# Shaping a minibinder against a sugar ABC transporter

The target, from a gammaproteobacterial sugar ABC transporter: MLYIVECSYNDPGSEDEWNKFYSEEKLPALVSVPGFSSSQRFRAIKPGCPAYLAIHTIKDADVLTSDDYRQEGGGHFSFGQAYITDWHRNLYECEGPAPGISSNEILAVSIWPIGFLETELGCQVLKMQAVGLNKSPEHRVIYVLTRENASLLAEIPEVYLYEALTPQLQSPVKGPQRGGLQNYA

The starting binder, 69 residues long: MSEAEKIALELRKIITRLLKAGKITLEEAAELYKEVIEWLRYARKQESSEEEEEEEEEERRRRNRDDFD

Predicted starting complex, target first:
């Protein structure tokens, strides 16, 4: 299950400090919550959407009502709350964990499947259906693209492009490793 | 699925087929996809506006019918 949080920040004077807080304090604290597997932050490189996006892989929706989640600062910002705009959250069912996005890659998020990418580029694809929280958009598809291939989407409406602000953080709690791909023994 | 979404789906299948056949480039496929999505957004806005008008009229009817307080 993916937990996706989107927002913008409306104070240029403190924005760098807020990003540092989110990436270096809040995100590591959240990924340490029992039931989180991974977390990664992104910045939009195309207008028309909230400037910031965070993707978490979580066990289920019950994680978000846990005391541990609340204690680690889930559901609000302790820093800069007054400047947070366009804040919304979605829970998505999908066929796997969130892909990790490298600094050389672009995350593309679309409400419509882009079938020619799937057939011609062989990129990672993750289709999602909203099951909780805002439930808007109800359907999304994630593509992991090179910067060159992402440029094909620059002017397509309702396709949004992001670069990673952090590496993908992994939960410190041990379990099935590497997204289950290492289960072939 | 709406009629507009069905039409957009079929157009998307055609774009993929033309690309696989070597009849268009990746850049041309992306441009055609853009046009399909722009049309789909327009068609959905027209559907949403019509639905909002129907909901507002139905809500007015319920208020008048429930004329209490």
């Amino acid at each position: 299950m993916l937990y996706i949080v989107e927002c913008s920040y409306n104070d240029p004077g403190s924005e760098d400090e807020w990003n540092k807080f989110y990436s270096e304090e809040k995100l590591p604290a959240l990924v340490s919550v029992p039931g989180f597997s991974s977390s990664q932050r992104f910045r939009a490189i195309k207008p028309g959407c909230p400037a910031y996006l965070a993707i978490h892989t979580i066990k289920d929706a019950d994680v978000l009502t846990s005391d541990d989640y609340r204690q680690e600062g889930g559901g609000h910002f302790s820093f800069g709350q007054a400047y947070i705009t366009d804040w919304h959250r979605n829970l998505y069912e999908c066929e796997g964990p969130a892909p990790g996005i490298s600094s050389n890659e672009i995350l593309a998020v679309s409400i419509w499947p882009i079938g020619f990418l799937e057939t011609e580029l062989g990129c990672q694809v993750l289709k999602m259906q909203a099951v909780g929280l805002n439930k808007s958009p109800e359907h999304r598809v994630i593509y992991v693209l090179t910067r060159e291939n992402a440029s094909l989407l620059a002017e397509i409406p309702e396709v949004y492009l992001y670069e990673a602000l952090t590496p993908q953080l992994q939960s410190p709690v041990k379990g099935p490793q590497r997204g289950g791909l290492q289960n072939y023994a | 699925m709406s009629e507009a979404e069905k039409i957009a789906l079929e157009l998307r299948k055609i774009i993929t087929r033309l690309l696989k056949a070597g009849k268009i480039t990746l850049e041309e496929a992306a441009e055609l996809y853009k046009e399909v999505i722009e049309w789909l957004r327009y068609a959905r806005k027209q559907e949403s506006s019509e639905e909002e008008e129907e909901e507002e009229e139905e809500e007015r009817r319920r208020r008048n019918r429930d004329d209490f307080d």

The site has two parts on the target: a stretch from W112 to L121, including the aromatic F116, and a stretch from L152 to E158, mixing nonpolar and acidic side chains. Binder helix 1 lies against the first, while helix 2 spans both. All structures and binding outcomes here are computed predictions, not measurements.

Each mutant is made from, and compared with, the baseline, meaning the best design so far. All replacements are in the binder, and every residue numbered above 100 belongs to the target.

## Helix 2 across the site

What does R41Q/R63N do to binding? It is predicted to improve binding. Q41 keeps the arginine's contacts with target P157 and E158, exchanging a salt bridge to E158 for a hydrogen bond, so a charge pair seems unnecessary at this position. Residue 63 has no lasting contact in either form, but its contribution cannot be separated out. Both replacements enter the baseline.

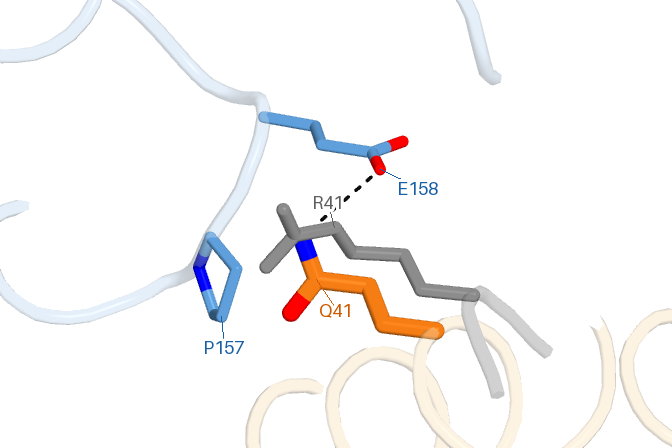
R41Q beside target P157 and E158, with the old side chain in gray, the new one in orange and target residues in blue. Here and below, any dashes link polar atoms that lie close in one sampled model; only those that persist from model to model count as bonds in the text.

How does K34W/E38I/R44I fare? Predicted affinity is much lower. In the baseline, K34 rests against target E155 and I156, E38 against P157, and R44 against W112. The mutant cannot be placed reliably on the target, so its contacts are unknown. Removing positive charges near an acidic patch may contribute, as may the bulk of tryptophan.

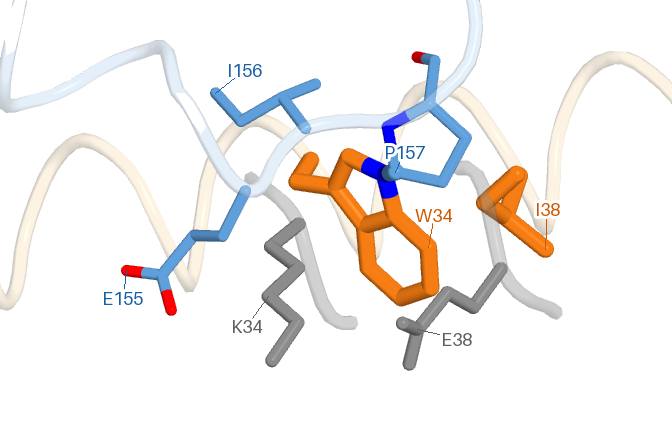
K34W and E38I beside target E155, I156 and P157.

What follows from E27Q/Y33V/S49G? This set is predicted to boost binding. V33 gives up the tyrosine's hydrogen bond to the target backbone at P113 but still meets I114, F116 and I156, suggesting that a compact nonpolar side chain is enough here. Q27 only grazes L152, which E27 lay against, and residue 49 stays out of the interface. Elsewhere, binder L26 gains contact with F116 and K20 with E120, while Q41 loses its hydrogen bond. All three replacements are carried forward.

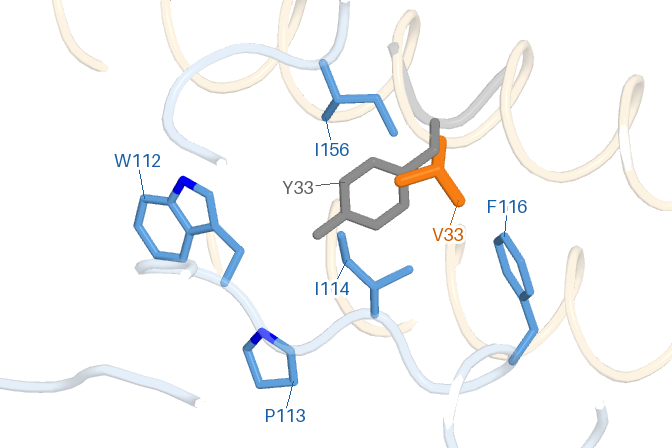
Y33V among target P113, I114, F116 and I156.

What happens with A30L/K34H? The pair is predicted to impair binding severely. Baseline A30 sits against target L152, with K34 a helical turn away against E155 and I156. No dependable bound arrangement emerges for the mutant. Leucine may need more room than alanine leaves, and histidine lacks lysine's reach and steady charge.

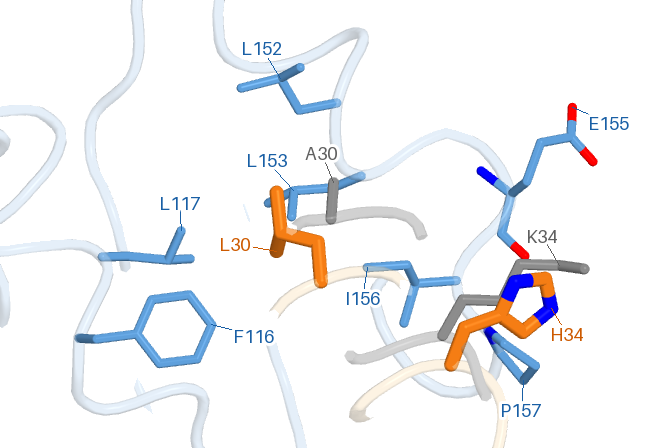
A30L and K34H near target L152, E155 and I156.

## Helix 1 beside T119 and E120

How does E5K/E10R/K20R compare? Its predicted affinity is lower. R20 keeps the lysine's contact with target E120 and adds a salt bridge, K5 touches W112 as E5 did, and residue 10 has no regular partner before or after. However, binder V33 loses I114 and R44 loses W112. A new salt bridge does not guarantee a better interface overall.

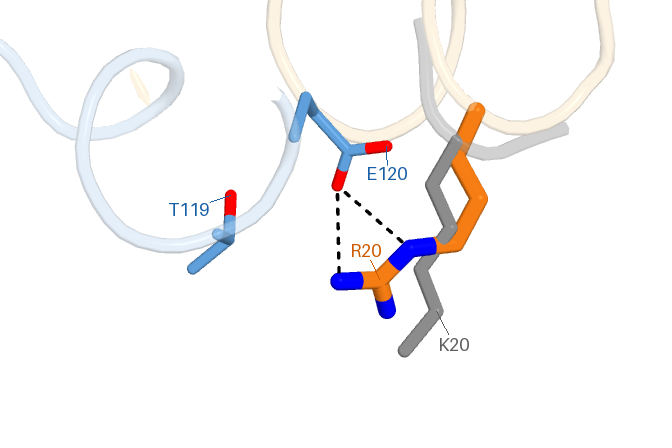
K20R beside target T119 and E120.

What is the effect of T16R/Q27Y? It is predicted to diminish binding. T16 touches target F116 and hydrogen-bonds to its backbone, whereas R16 lies against G115 and T119. Residue 27 still only skims L152. The binder shifts, gaining contacts such as R12 with W112 while losing others, including V33 with I114. Threonine's short reach to the backbone may suit this spot better.

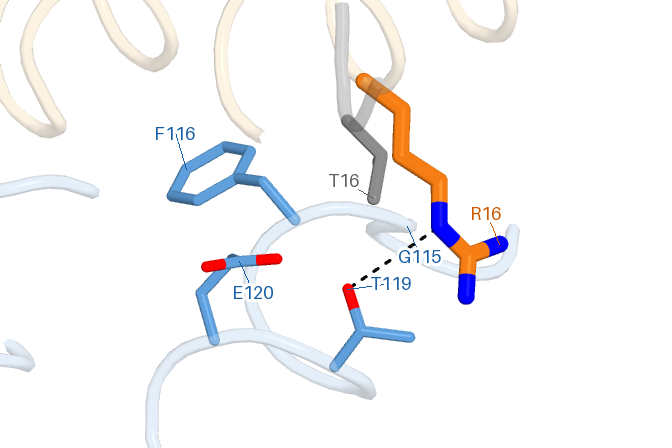
T16R near target G115, F116 and T119.

## The nonpolar surface around F116 and W112

Where does A29K/K34M/I37M leave the design? Predicted affinity falls sharply. The baseline has A29 against target F116, K34 against E155 and I156, and I37 against W112, I156 and P157. The mutant's position on the target is uncertain. Plausibly, it puts a charge against an aromatic surface while removing one from beside an acidic residue.

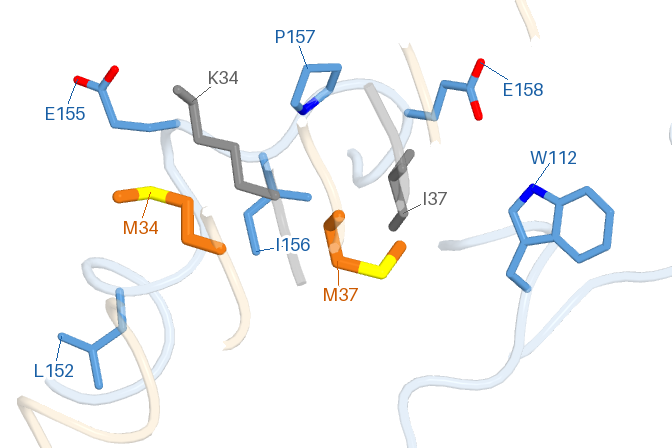
K34M and I37M near target W112, E155, I156 and P157.

And L26F/E38S? This mutant is predicted to diminish binding greatly. L26 nestles among target F116, L121 and L152, while F26 meets E120 and L121, suggesting that the rigid ring fits that nonpolar cluster poorly. S38 keeps little of the glutamate's contact with P157. Binder R12 also loses its hydrogen bond to the P113 backbone, although K34 gains a salt bridge with E155.

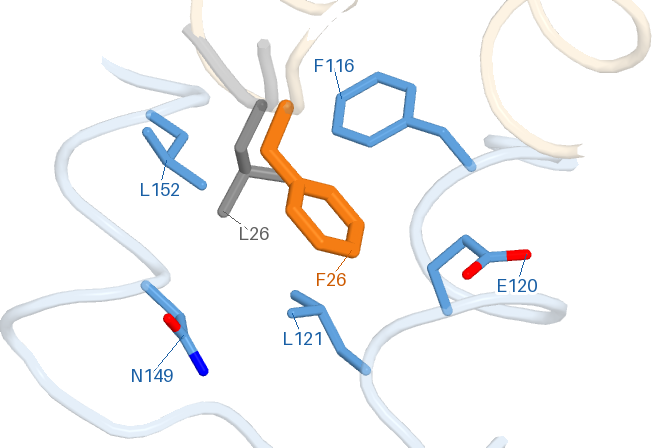
L26F among target F116, E120, L121 and L152.

What comes of E5D/L26P? Binding is predicted to be strongly impaired. E5 touches target W112 in the baseline and L26 meets F116, L121 and L152, but the mutant yields no trustworthy complex. Proline lacks leucine's projecting side chain and can distort a helix, which offers a possible explanation.

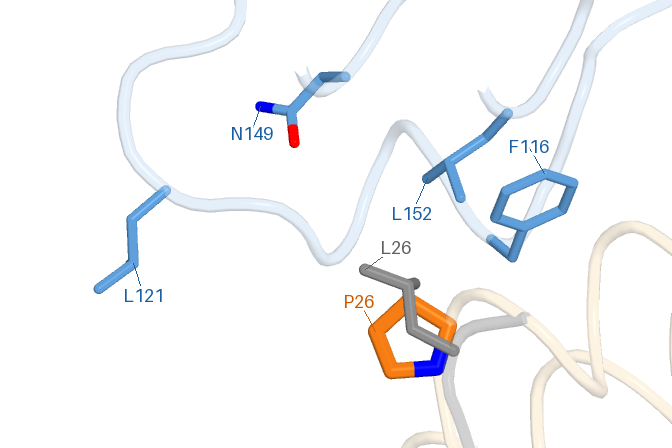
L26P near target F116, L121 and L152.

How does the design respond to A30Y/I37Y? Its predicted affinity is far lower. Large rings replace the alanine facing target L152 and the isoleucine facing W112, I156 and P157, and the binder finds no well-defined placement. Crowding at either position could hold helix 2 away from the surface.

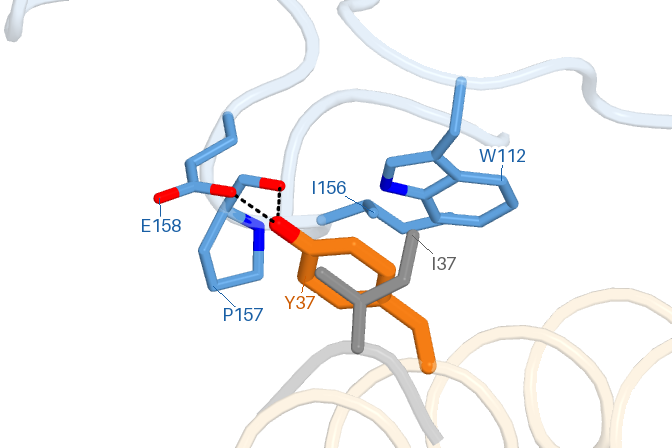
I37Y near target W112, I156 and P157.

What about A30F/V33I? These replacements are predicted to impair binding heavily. Baseline A30 meets target L152, and V33 meets I114, F116 and I156, but the mutant's contacts cannot be read with confidence. Both new side chains remain nonpolar, so size or shape is the likelier difficulty.

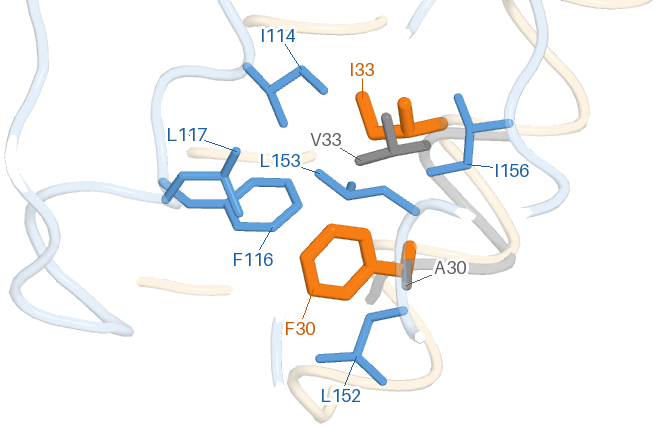
A30F and V33I among target I114, F116, L152 and I156.

What does E5L/R12L bring? It brings a large drop in predicted affinity. In the baseline, E5 lies against target W112 and R12 hydrogen-bonds to the backbone of P113. Leucine's side chain cannot make that bond, though with no reliable structure for the mutant complex this remains a tentative cause.

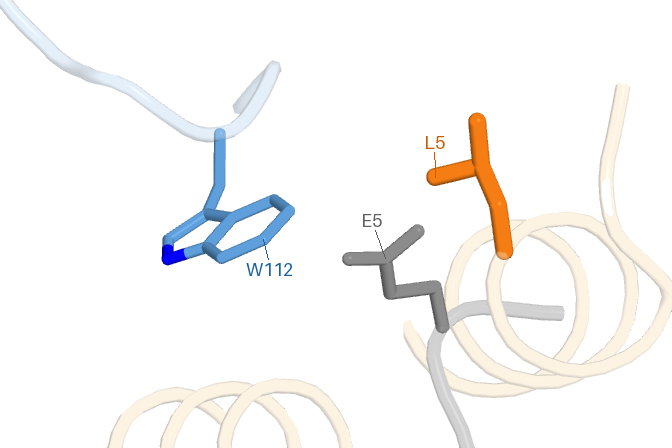
E5L beside target W112, with the mutant overlaid on the baseline's bound position.

How does V33L/I37M turn out? It is predicted to impair binding. L33 retains target F116 and I156 but loses I114, while M37 keeps I156 and P157 and trades W112 for E158. Binder L40 and R44 also leave W112, though R12 gains it and K34 pairs with E155. The longer side chains may seat helix 2 less well.

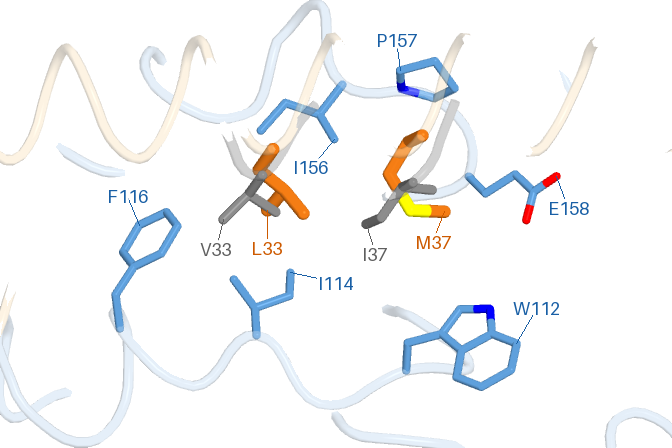
V33L and I37M near target W112, I114, F116, I156 and P157.

## The edges at E120, P157 and E158

What does Q41K/R44F do? Predicted affinity is much lower. K41 keeps the glutamine's contact with target E158 but loses P157. F44 makes no lasting contact, whereas R44 touches W112 and forms a salt bridge with E158. Either replacement could be responsible, and a salt bridge gained between binder K34 and E155 apparently does not compensate.

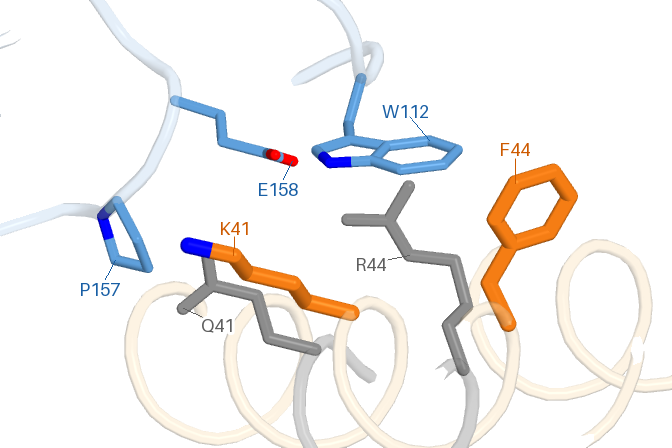
Q41K and R44F near target W112, P157 and E158.

What results from K20A/R44E? Predicted affinity is essentially unchanged, and the baseline stays. A20 only brushes target E120, and E44 only brushes W112, with the salt bridge to E158 gone. The original contacts therefore look dispensable, which suggests that losing R44's salt bridge does not by itself explain the previous mutant.

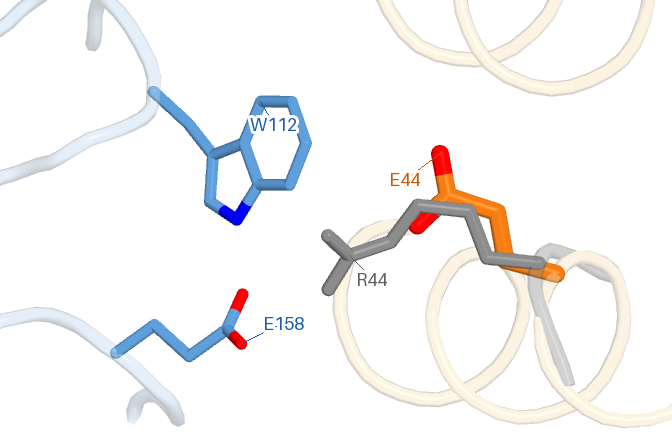
R44E beside target W112 and E158.

How does E5Y/R12A/L19F perform? The combination is predicted to diminish binding sharply. Y5 still meets target W112, and F19 still meets F116 and E120, but A12 has no hydrogen bond to the P113 backbone, and binder V33 loses I156. The missing bond may matter, as may the extra bulk at position 19.

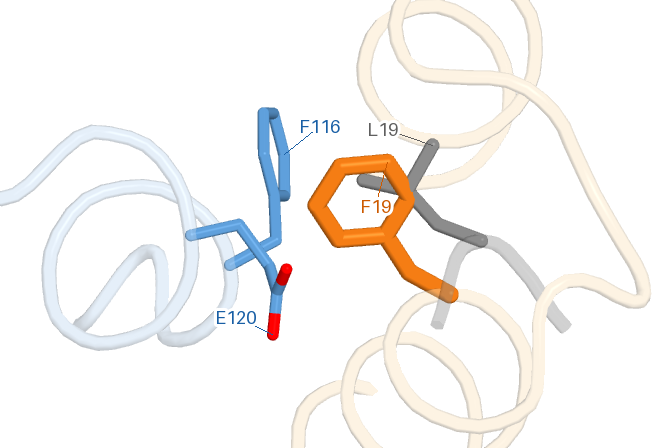
L19F beside target F116 and E120.

What is the outcome of Q27Y/E38W? Predicted affinity is far lower. Residue 27 remains at the fringe of target L152, and W38 lies against P157 as E38 did, so the direct contacts explain little. Elsewhere, binder V33 loses I114, and although K34 pairs with E155, binder E31 also approaches that glutamate, where like charges may repel.

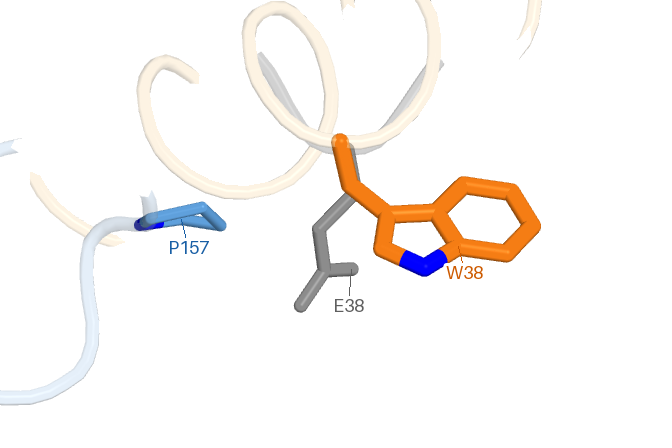
E38W beside target P157.

What happens with L19A/I37A? The pair is predicted to improve binding. A19 retains only a trace of leucine's contact with target F116 and E120, and A37 keeps P157 while releasing W112 and I156. Binder R12 gains W112 and T16 gains G115 and T119, while K20 loses E120, L26 loses L121 and V33 loses I114. Smaller side chains may let the helices settle more favorably, though neither replacement is tested alone. Both join the baseline.

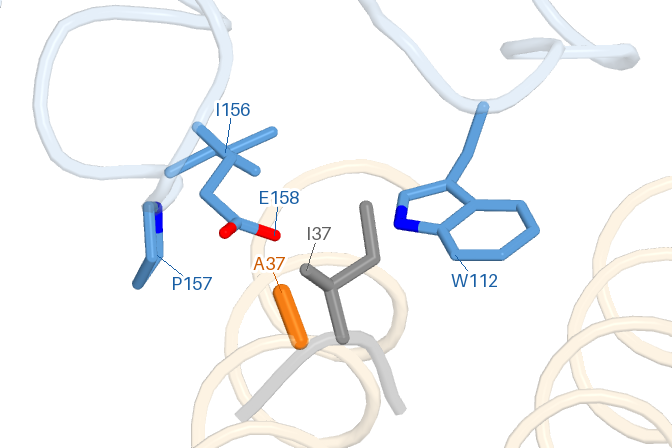
I37A near target W112, I156 and P157.

## The whole interface

The best design carries L19A/E27Q/Y33V/I37A/R41Q/S49G/R63N, and its predicted affinity is much higher than that of the starting binder. Its interface is modelled with confidence.

Its sequence: MSEAEKIALELRKIITRLAKAGKITLQEAAELVKEVAEWLQYARKQESGEEEEEEEEEERRRNNRDDFD

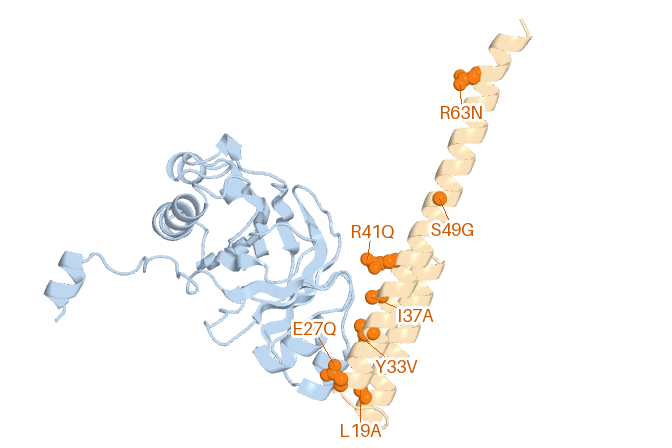
The final complex, with the target in pale blue, the binder in pale orange and side chains that differ from the start as orange spheres.

Because every mutant combines replacements, the preferences of single positions are inferences. On binder helix 1, the predictions favor side chains that hydrogen-bond to the target backbone: R12 reaching P113, and the shorter T16 reaching F116. Alanine suffices at position 19.

On helix 2, they favor a compact nonpolar face, with L26, A29 and V33 around target F116, A30 against L152 and A37 against P157. Beside that face, they favor lysine at 34 near E155 and I156, and the polar E38 and Q41 along P157. R44 pairs with E158 but appears less important.

The predictions argue against enlarging positions 30, 33 or 37, putting a charge at 29, placing phenylalanine or proline at 26, or giving up R12, K34 or E38. Overall, they favor small nonpolar side chains at the center of this site, bordered by well-placed polar ones, over added bulk or extra salt bridges.